The binder covers a patch of an aspartyl protease from the TACK group of archaea, centred on a short helix rich in acidic side chains. Neighbouring strands and loops add more charged residues, along with a proline, a tyrosine and an isoleucine that offer nonpolar surface.

Target sequence: MGYVRVKGFVGSPEKVRVEEVDFLVDMGAYYTVLPPELTEDLAIRPMARAELLTADKRKVEAYLSYAYIKIGERDGILPVAIMEAPEPCSV

The binder is a nanobody, numbered sequentially along its chain, and it starts as: QVQLVQSGGGLVQAGGSLRLSCAASVRSEIVLVMGWYRQAPGKQRELVADIGRRGRTNYADSGKGRFTISRDNAKNTVYLQMNRLKPEDTAVYYCHARFPSVDDDTAWGQGTQVTVSS

Every structure and outcome here is a computed prediction, and none comes from the lab.

In the starting model, the binder's CDR1 loop lies against the target's Pro36, Glu40 and Glu84. CDR2 brings arginines to the target's Glu19, Glu37 and Asp41, while CDR3 reaches from Glu40 to Tyr63. Each trial alters the working design, meaning the best one so far, and is compared with it.

Does R98Q together with D104Y improve or worsen predicted binding?

Result: It worsens it greatly. In CDR3, the binder's Arg98 forms a salt bridge with the target's Glu40, and its Asp104 forms another with the target's Arg45. Neutral glutamine and tyrosine can keep neither, and the variant has no reliable modelled pose. The lost charge pairs are a likely cause, though their shares cannot be separated.

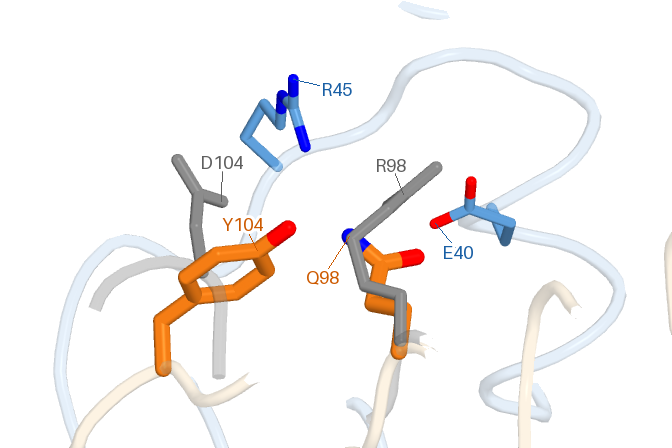
R98Q and D104Y near the target's Glu40 and Arg45, with old side chains in gray, new ones in orange and target residues in blue. Throughout, dashed lines are the polar contacts of just the one model drawn; a bond that most other predictions lack is treated as absent in the text.

Would R98Y be expected to strengthen the binder's grip?

Result: No, the predicted grip is far weaker. This single change leaves the binder without a dependable placement. Tyrosine removes an awkward closeness to the target's positive Arg45, but it also gives up the salt bridge to Glu40, which appears to matter much more.

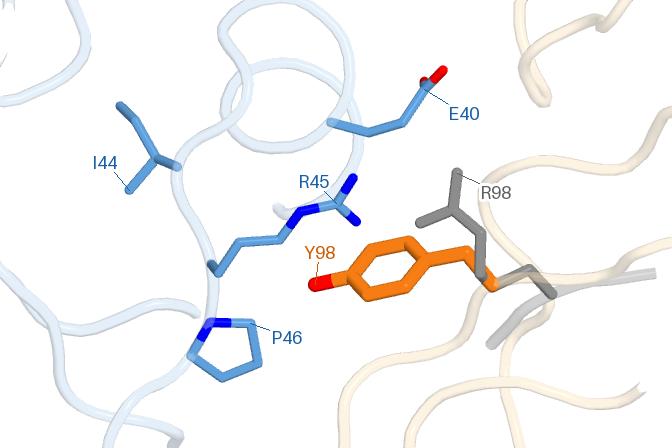
R98Y beside the target's Glu40, Ile44, Arg45 and Pro46.

Good or bad for predicted binding: R53S with S101L?

Result: Very bad. The binder's Arg53, in CDR2, rests against the target's Glu37 and pairs with its charge, while Ser101, in CDR3, only grazes the target's Pro46 and Tyr63. After the changes, no convincing complex emerges. Serine's lack of reach and charge at 53 could be responsible, as could leucine's bulk at 101.

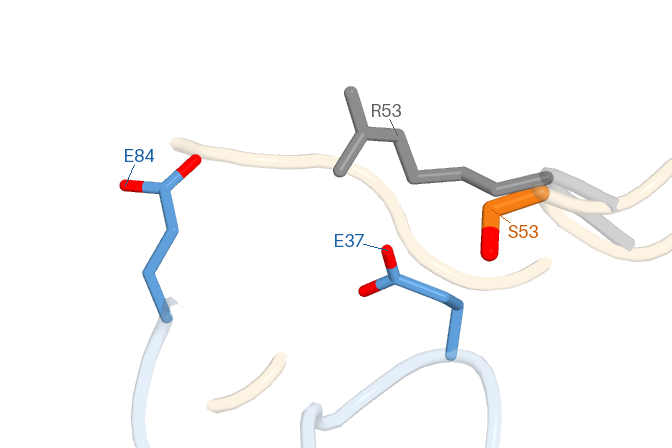
R53S with the target's Glu37 and Glu84.

In what direction, if any, would L32M plus R54G move predicted binding?

Result: Steeply downward. The binder's Leu32, in CDR1, leans on the target's Pro36 and Glu40. Its Arg54, in CDR2, bridges to Glu19 and Asp41 and lies along Glu37 and Leu38. The variant's position on the target is unresolved. Glycine discards that whole arginine side chain, making it the likelier culprit, but methionine is not tested separately.

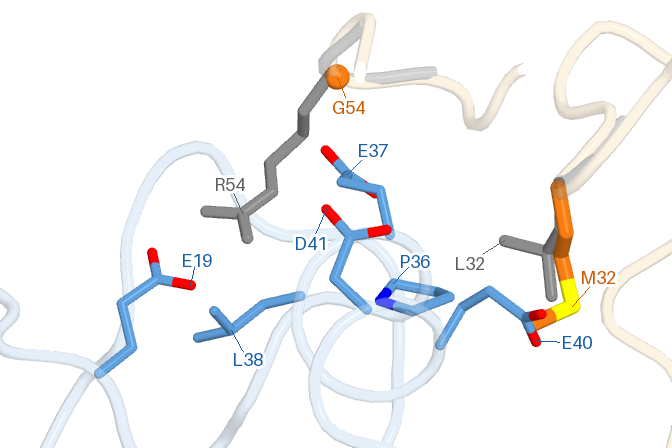
L32M and R54G among the target's Glu19, Pro36, Glu37, Leu38, Glu40 and Asp41.

Would a variant with N58D and P100L be predicted to outcompete the working design?

Result: Yes, plausibly by a wide margin. The binder's Pro100, in CDR3, touches only the target's Tyr63, through packing and a backbone hydrogen bond. Leucine reaches Pro36, Pro46, Tyr63 and Ile82, and the binder's Ile30 also gains contact with Pro36. Position 58, in CDR2, has no consistent target contact as either residue. Better coverage of this nonpolar patch is the natural explanation, although the pair is only tested together. Both changes enter the working design.

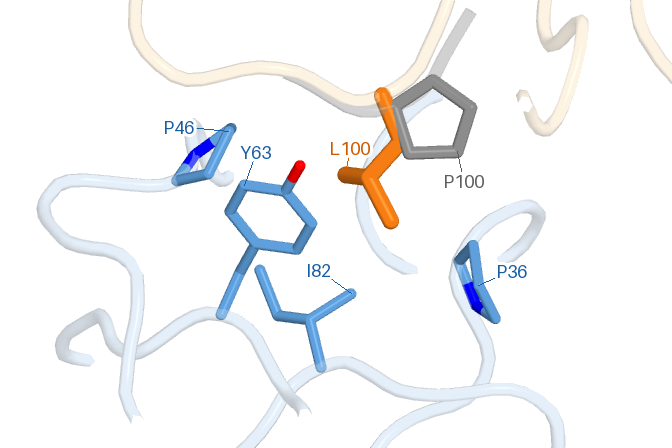
P100L with the target's Pro36, Pro46, Tyr63 and Ile82.

Does combining E29R and D104G improve or worsen modelled binding?

Result: It improves it. Neither binder position, 29 in CDR1 or 104 in CDR3, holds a lasting target contact before or after; Asp104 has already lost its early salt bridge in the working design. The contacts therefore do not explain the gain. Removing two negative charges and adding a positive one might suit this acidic surface at a distance. Both changes are kept.

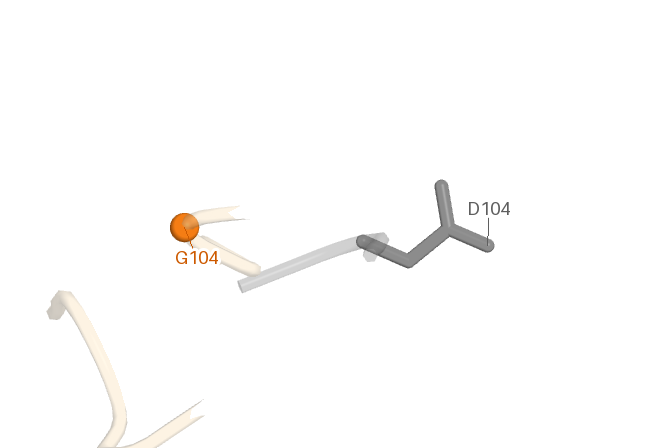
D104G, with no target residue near enough to be drawn.

Would I30F and S101D tighten the predicted grip?

Result: No, it stays roughly where it is. Phenylalanine at binder position 30 covers the target's Pro36 and Glu84, as isoleucine does. Aspartate at 101 settles against the target's Tyr63, which serine merely brushes. Meanwhile the binder's Arg53 loses the salt bridges it makes to Glu37 and, by now, Glu84. Gains and losses may cancel, and neither change is adopted.

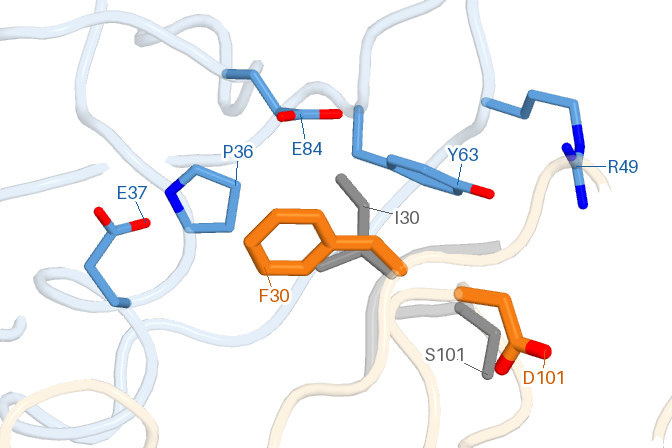
I30F and S101D near the target's Pro36, Glu37, Arg49, Tyr63 and Glu84.

Is R54K with S101R good or bad for computed binding?

Result: Bad, by a large margin. The prediction finds no trustworthy arrangement of the two proteins. Lysine keeps the binder's charge at 54, but lacks the broad, forked tip with which arginine can engage the target's Glu19 and Asp41. Arginine at 101 adds a long, charged side chain where serine makes little contact. Either could be at fault.

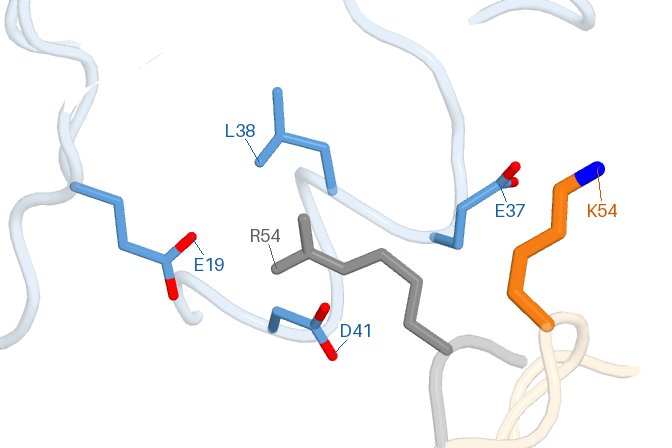
R54K with the target's Glu19, Glu37, Leu38 and Asp41.

Which way, if any, would S101I move predicted binding?

Result: Far downward. Isoleucine gains a contact with the target's Ile82, in place of serine's light touch on Pro46 and Tyr63. However, the binder's Ile30 comes off Pro36, and its Arg53 loses both its packing on Glu37 and its salt bridge to Glu84. The branched side chain seems to win its local contact by shifting the binder out of a better overall fit.

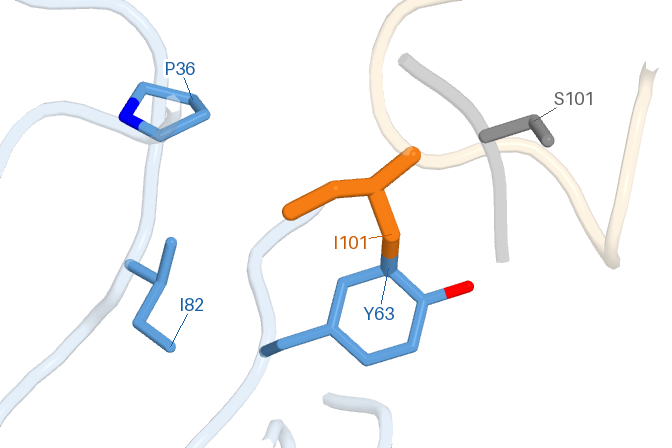
S101I beside the target's Pro36, Tyr63 and Ile82.

Would the V33E and R54K variant be expected to outcompete the working design?

Result: No, it would plausibly lose heavily. The binder's Val33, in CDR1, sits against the target's Glu40, so glutamate there brings two negative charges together. Lys54 retains only the contact with Glu37, giving up Leu38 and the bridges to Glu19 and Asp41. The binder's Leu32 also leaves Pro36, and its Arg56 moves away from Asp41 and the like-charged Arg17. Repulsion and lost salt bridges may both contribute.

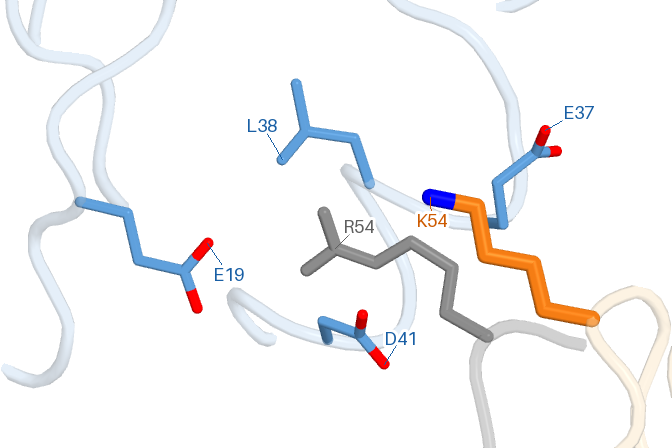
R54K shown against the target's Glu19, Glu37, Leu38 and Asp41.

Is L32Q predicted to improve or worsen binding?

Result: It is predicted to improve it. Glutamine preserves the packing that the binder's Leu32 has on the target's Pro36 and Glu40, and adds a hydrogen bond to the backbone of Pro36. Its polar amide can satisfy a backbone group where leucine cannot, which probably accounts for the gain. The working design now carries Gln32.

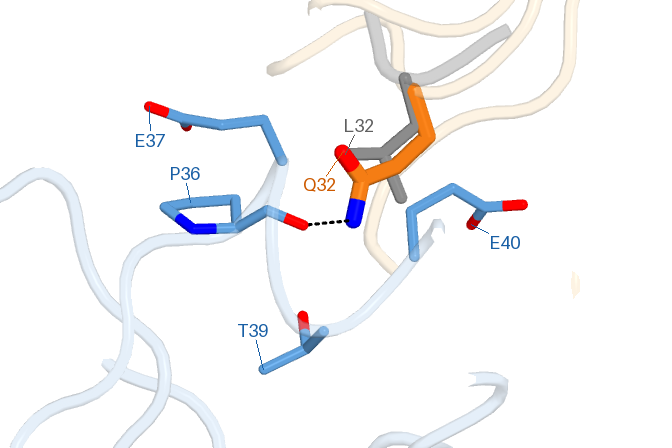
L32Q with the target's Pro36, Glu37, Thr39 and Glu40.

Would I30M strengthen the modelled grip?

Result: No, it weakens it in the prediction. Methionine touches the same target residues as isoleucine, Pro36 and Glu84, but the binder's Arg53 loses its bridges to Glu37 and Glu84, and its Leu100 slips off Pro46. The flexible chain may support the surrounding fit less well. The lost bridges are unlikely to be the whole story, since they also vanish in the I30F and S101D trial at no net cost.

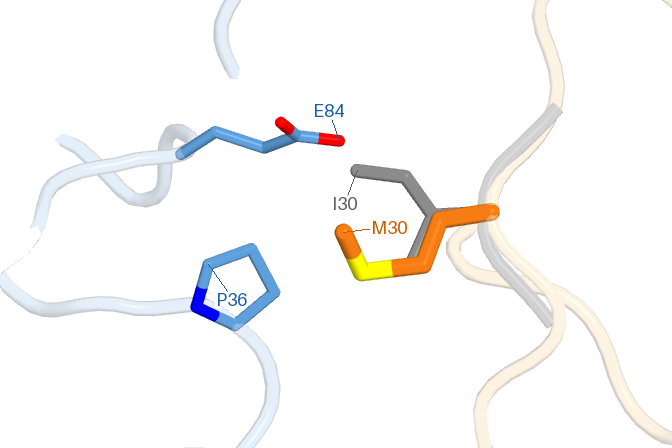
I30M next to the target's Pro36 and Glu84.

Good or bad for expected binding: S101M with V102I?

Result: Decidedly bad. The binder's Val102, in CDR3, fits against the target's Met47, Ala48 and Tyr63. With both it and its neighbour enlarged, the binder has no credible docked position. Crowding is a reasonable guess and would agree with S101I, but this trial cannot show whether isoleucine alone is tolerated at 102.

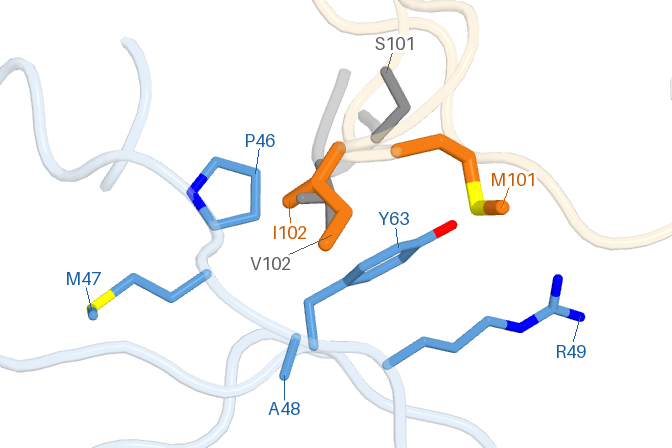
S101M and V102I near the target's Pro46, Met47, Ala48, Arg49 and Tyr63.

In what direction, if any, would R53N and L100I take computed binding?

Result: Sharply downward. The binder's Asn53 still touches the target's Glu37, but cannot form arginine's salt bridges to Glu37 and Glu84. Ile100 keeps Pro46, Tyr63 and Ile82, yet lacks leucine's contact with Pro36 and the backbone hydrogen bond to Tyr63 that the working design has. The binder's Gln32 also stops packing against Pro36. Lost charge and isoleucine's earlier branching could each play a part.

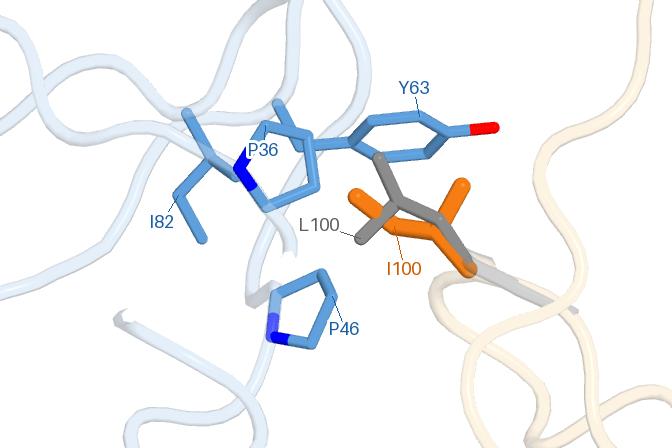
L100I with the target's Pro36, Pro46, Tyr63 and Ile82.

Would a variant bearing R53N and R54K be predicted to beat the working design?

Result: No, it would plausibly fall far behind. Between them, these two binder arginines pair with the target's Glu19, Glu37, Asp41 and Glu84. With one neutralized and the other turned to lysine, the model cannot place the binder with any certainty. The likely reason is that CDR2 loses its hold on this acidic cluster.

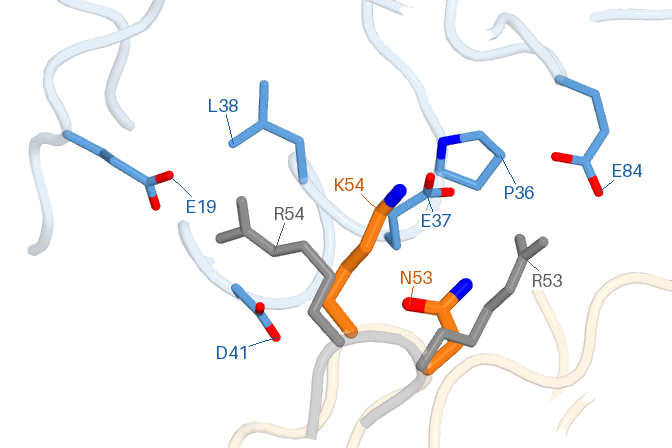
R53N and R54K among the target's Glu19, Pro36, Glu37, Leu38, Asp41 and Glu84.

Does R98K with L100I improve or worsen predicted binding?

Result: It worsens it severely. Both changes look conservative, yet no well-defined complex is predicted. Lysine at binder position 98 may not reproduce arginine's salt bridge to the target's Glu40, and isoleucine at 100 may fit the patch around Pro36 and Tyr63 less well. Neither is isolated, so the blame remains open.

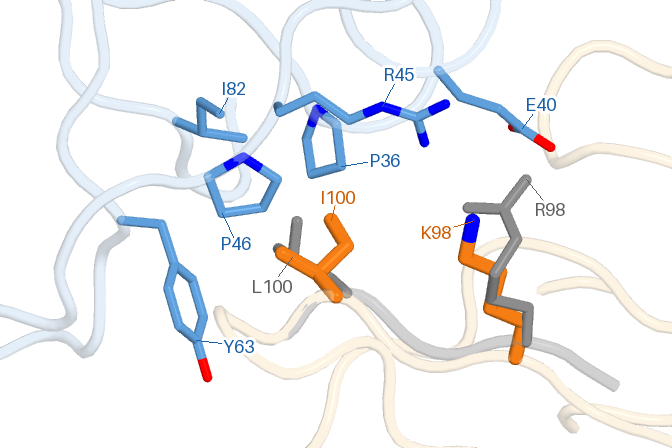
R98K and L100I near the target's Pro36, Glu40, Arg45, Pro46, Tyr63 and Ile82.

Would R29L be expected to strengthen the grip?

Result: No, predicted binding stays about the same. Binder position 29 makes no regular contact with the target as either arginine or leucine. This suggests that its positive charge is not what drives the earlier gain from E29R and D104G. The working design keeps Arg29.

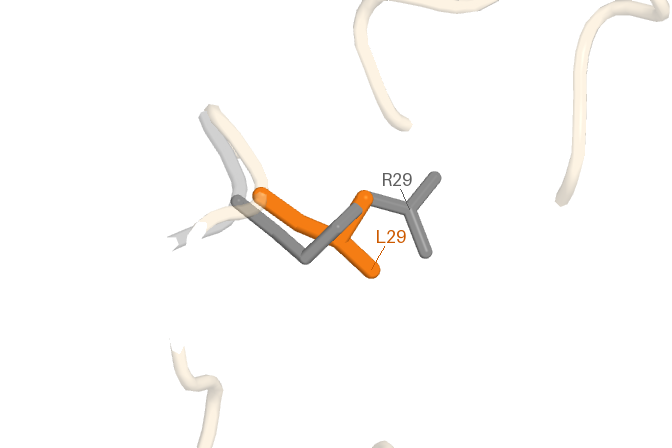
R29L, with no target residue close enough to appear.

The best design overall is the one reached with L32Q. It carries E29R, L32Q, N58D, P100L and D104G, and is predicted to bind far better than the start, with a confidently modelled interface.

Final sequence: QVQLVQSGGGLVQAGGSLRLSCAASVRSRIVQVMGWYRQAPGKQRELVADIGRRGRTDYADSGKGRFTISRDNAKNTVYLQMNRLKPEDTAVYYCHARFLSVDGDTAWGQGTQVTVSS

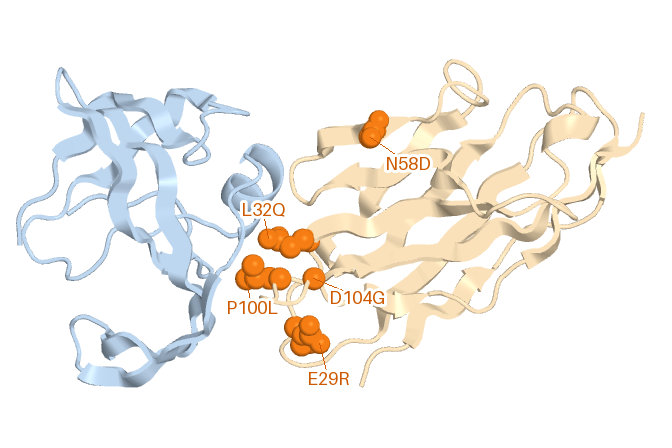
The whole final complex, with the target in pale blue, the binder in pale orange and the side chains that differ from the start as orange spheres.

For this target, the predictions favor a binder that meets the acidic surface with arginines: Arg53 for the target's Glu37 and Glu84, Arg54 for Glu19 and Asp41, and Arg98 for Glu40. Every variant replacing one of them fares much worse, even with lysine, though only position 98 is tested alone.

Alongside these charges, the predictions favor leucine at binder position 100, spanning the target's Pro36, Pro46, Tyr63 and Ile82, and glutamine at 32, hydrogen bonding to the backbone of Pro36. The binder's Ile30, Val33 and Val102 supply compact nonpolar packing, while positions 29, 58 and 104 lie outside the steady contacts.

They argue against methionine at 30, a large or branched side chain at 101 and, less directly, a negative charge at 33 facing the target's Glu40. A new contact looks most useful when it leaves the neighbouring ones in place.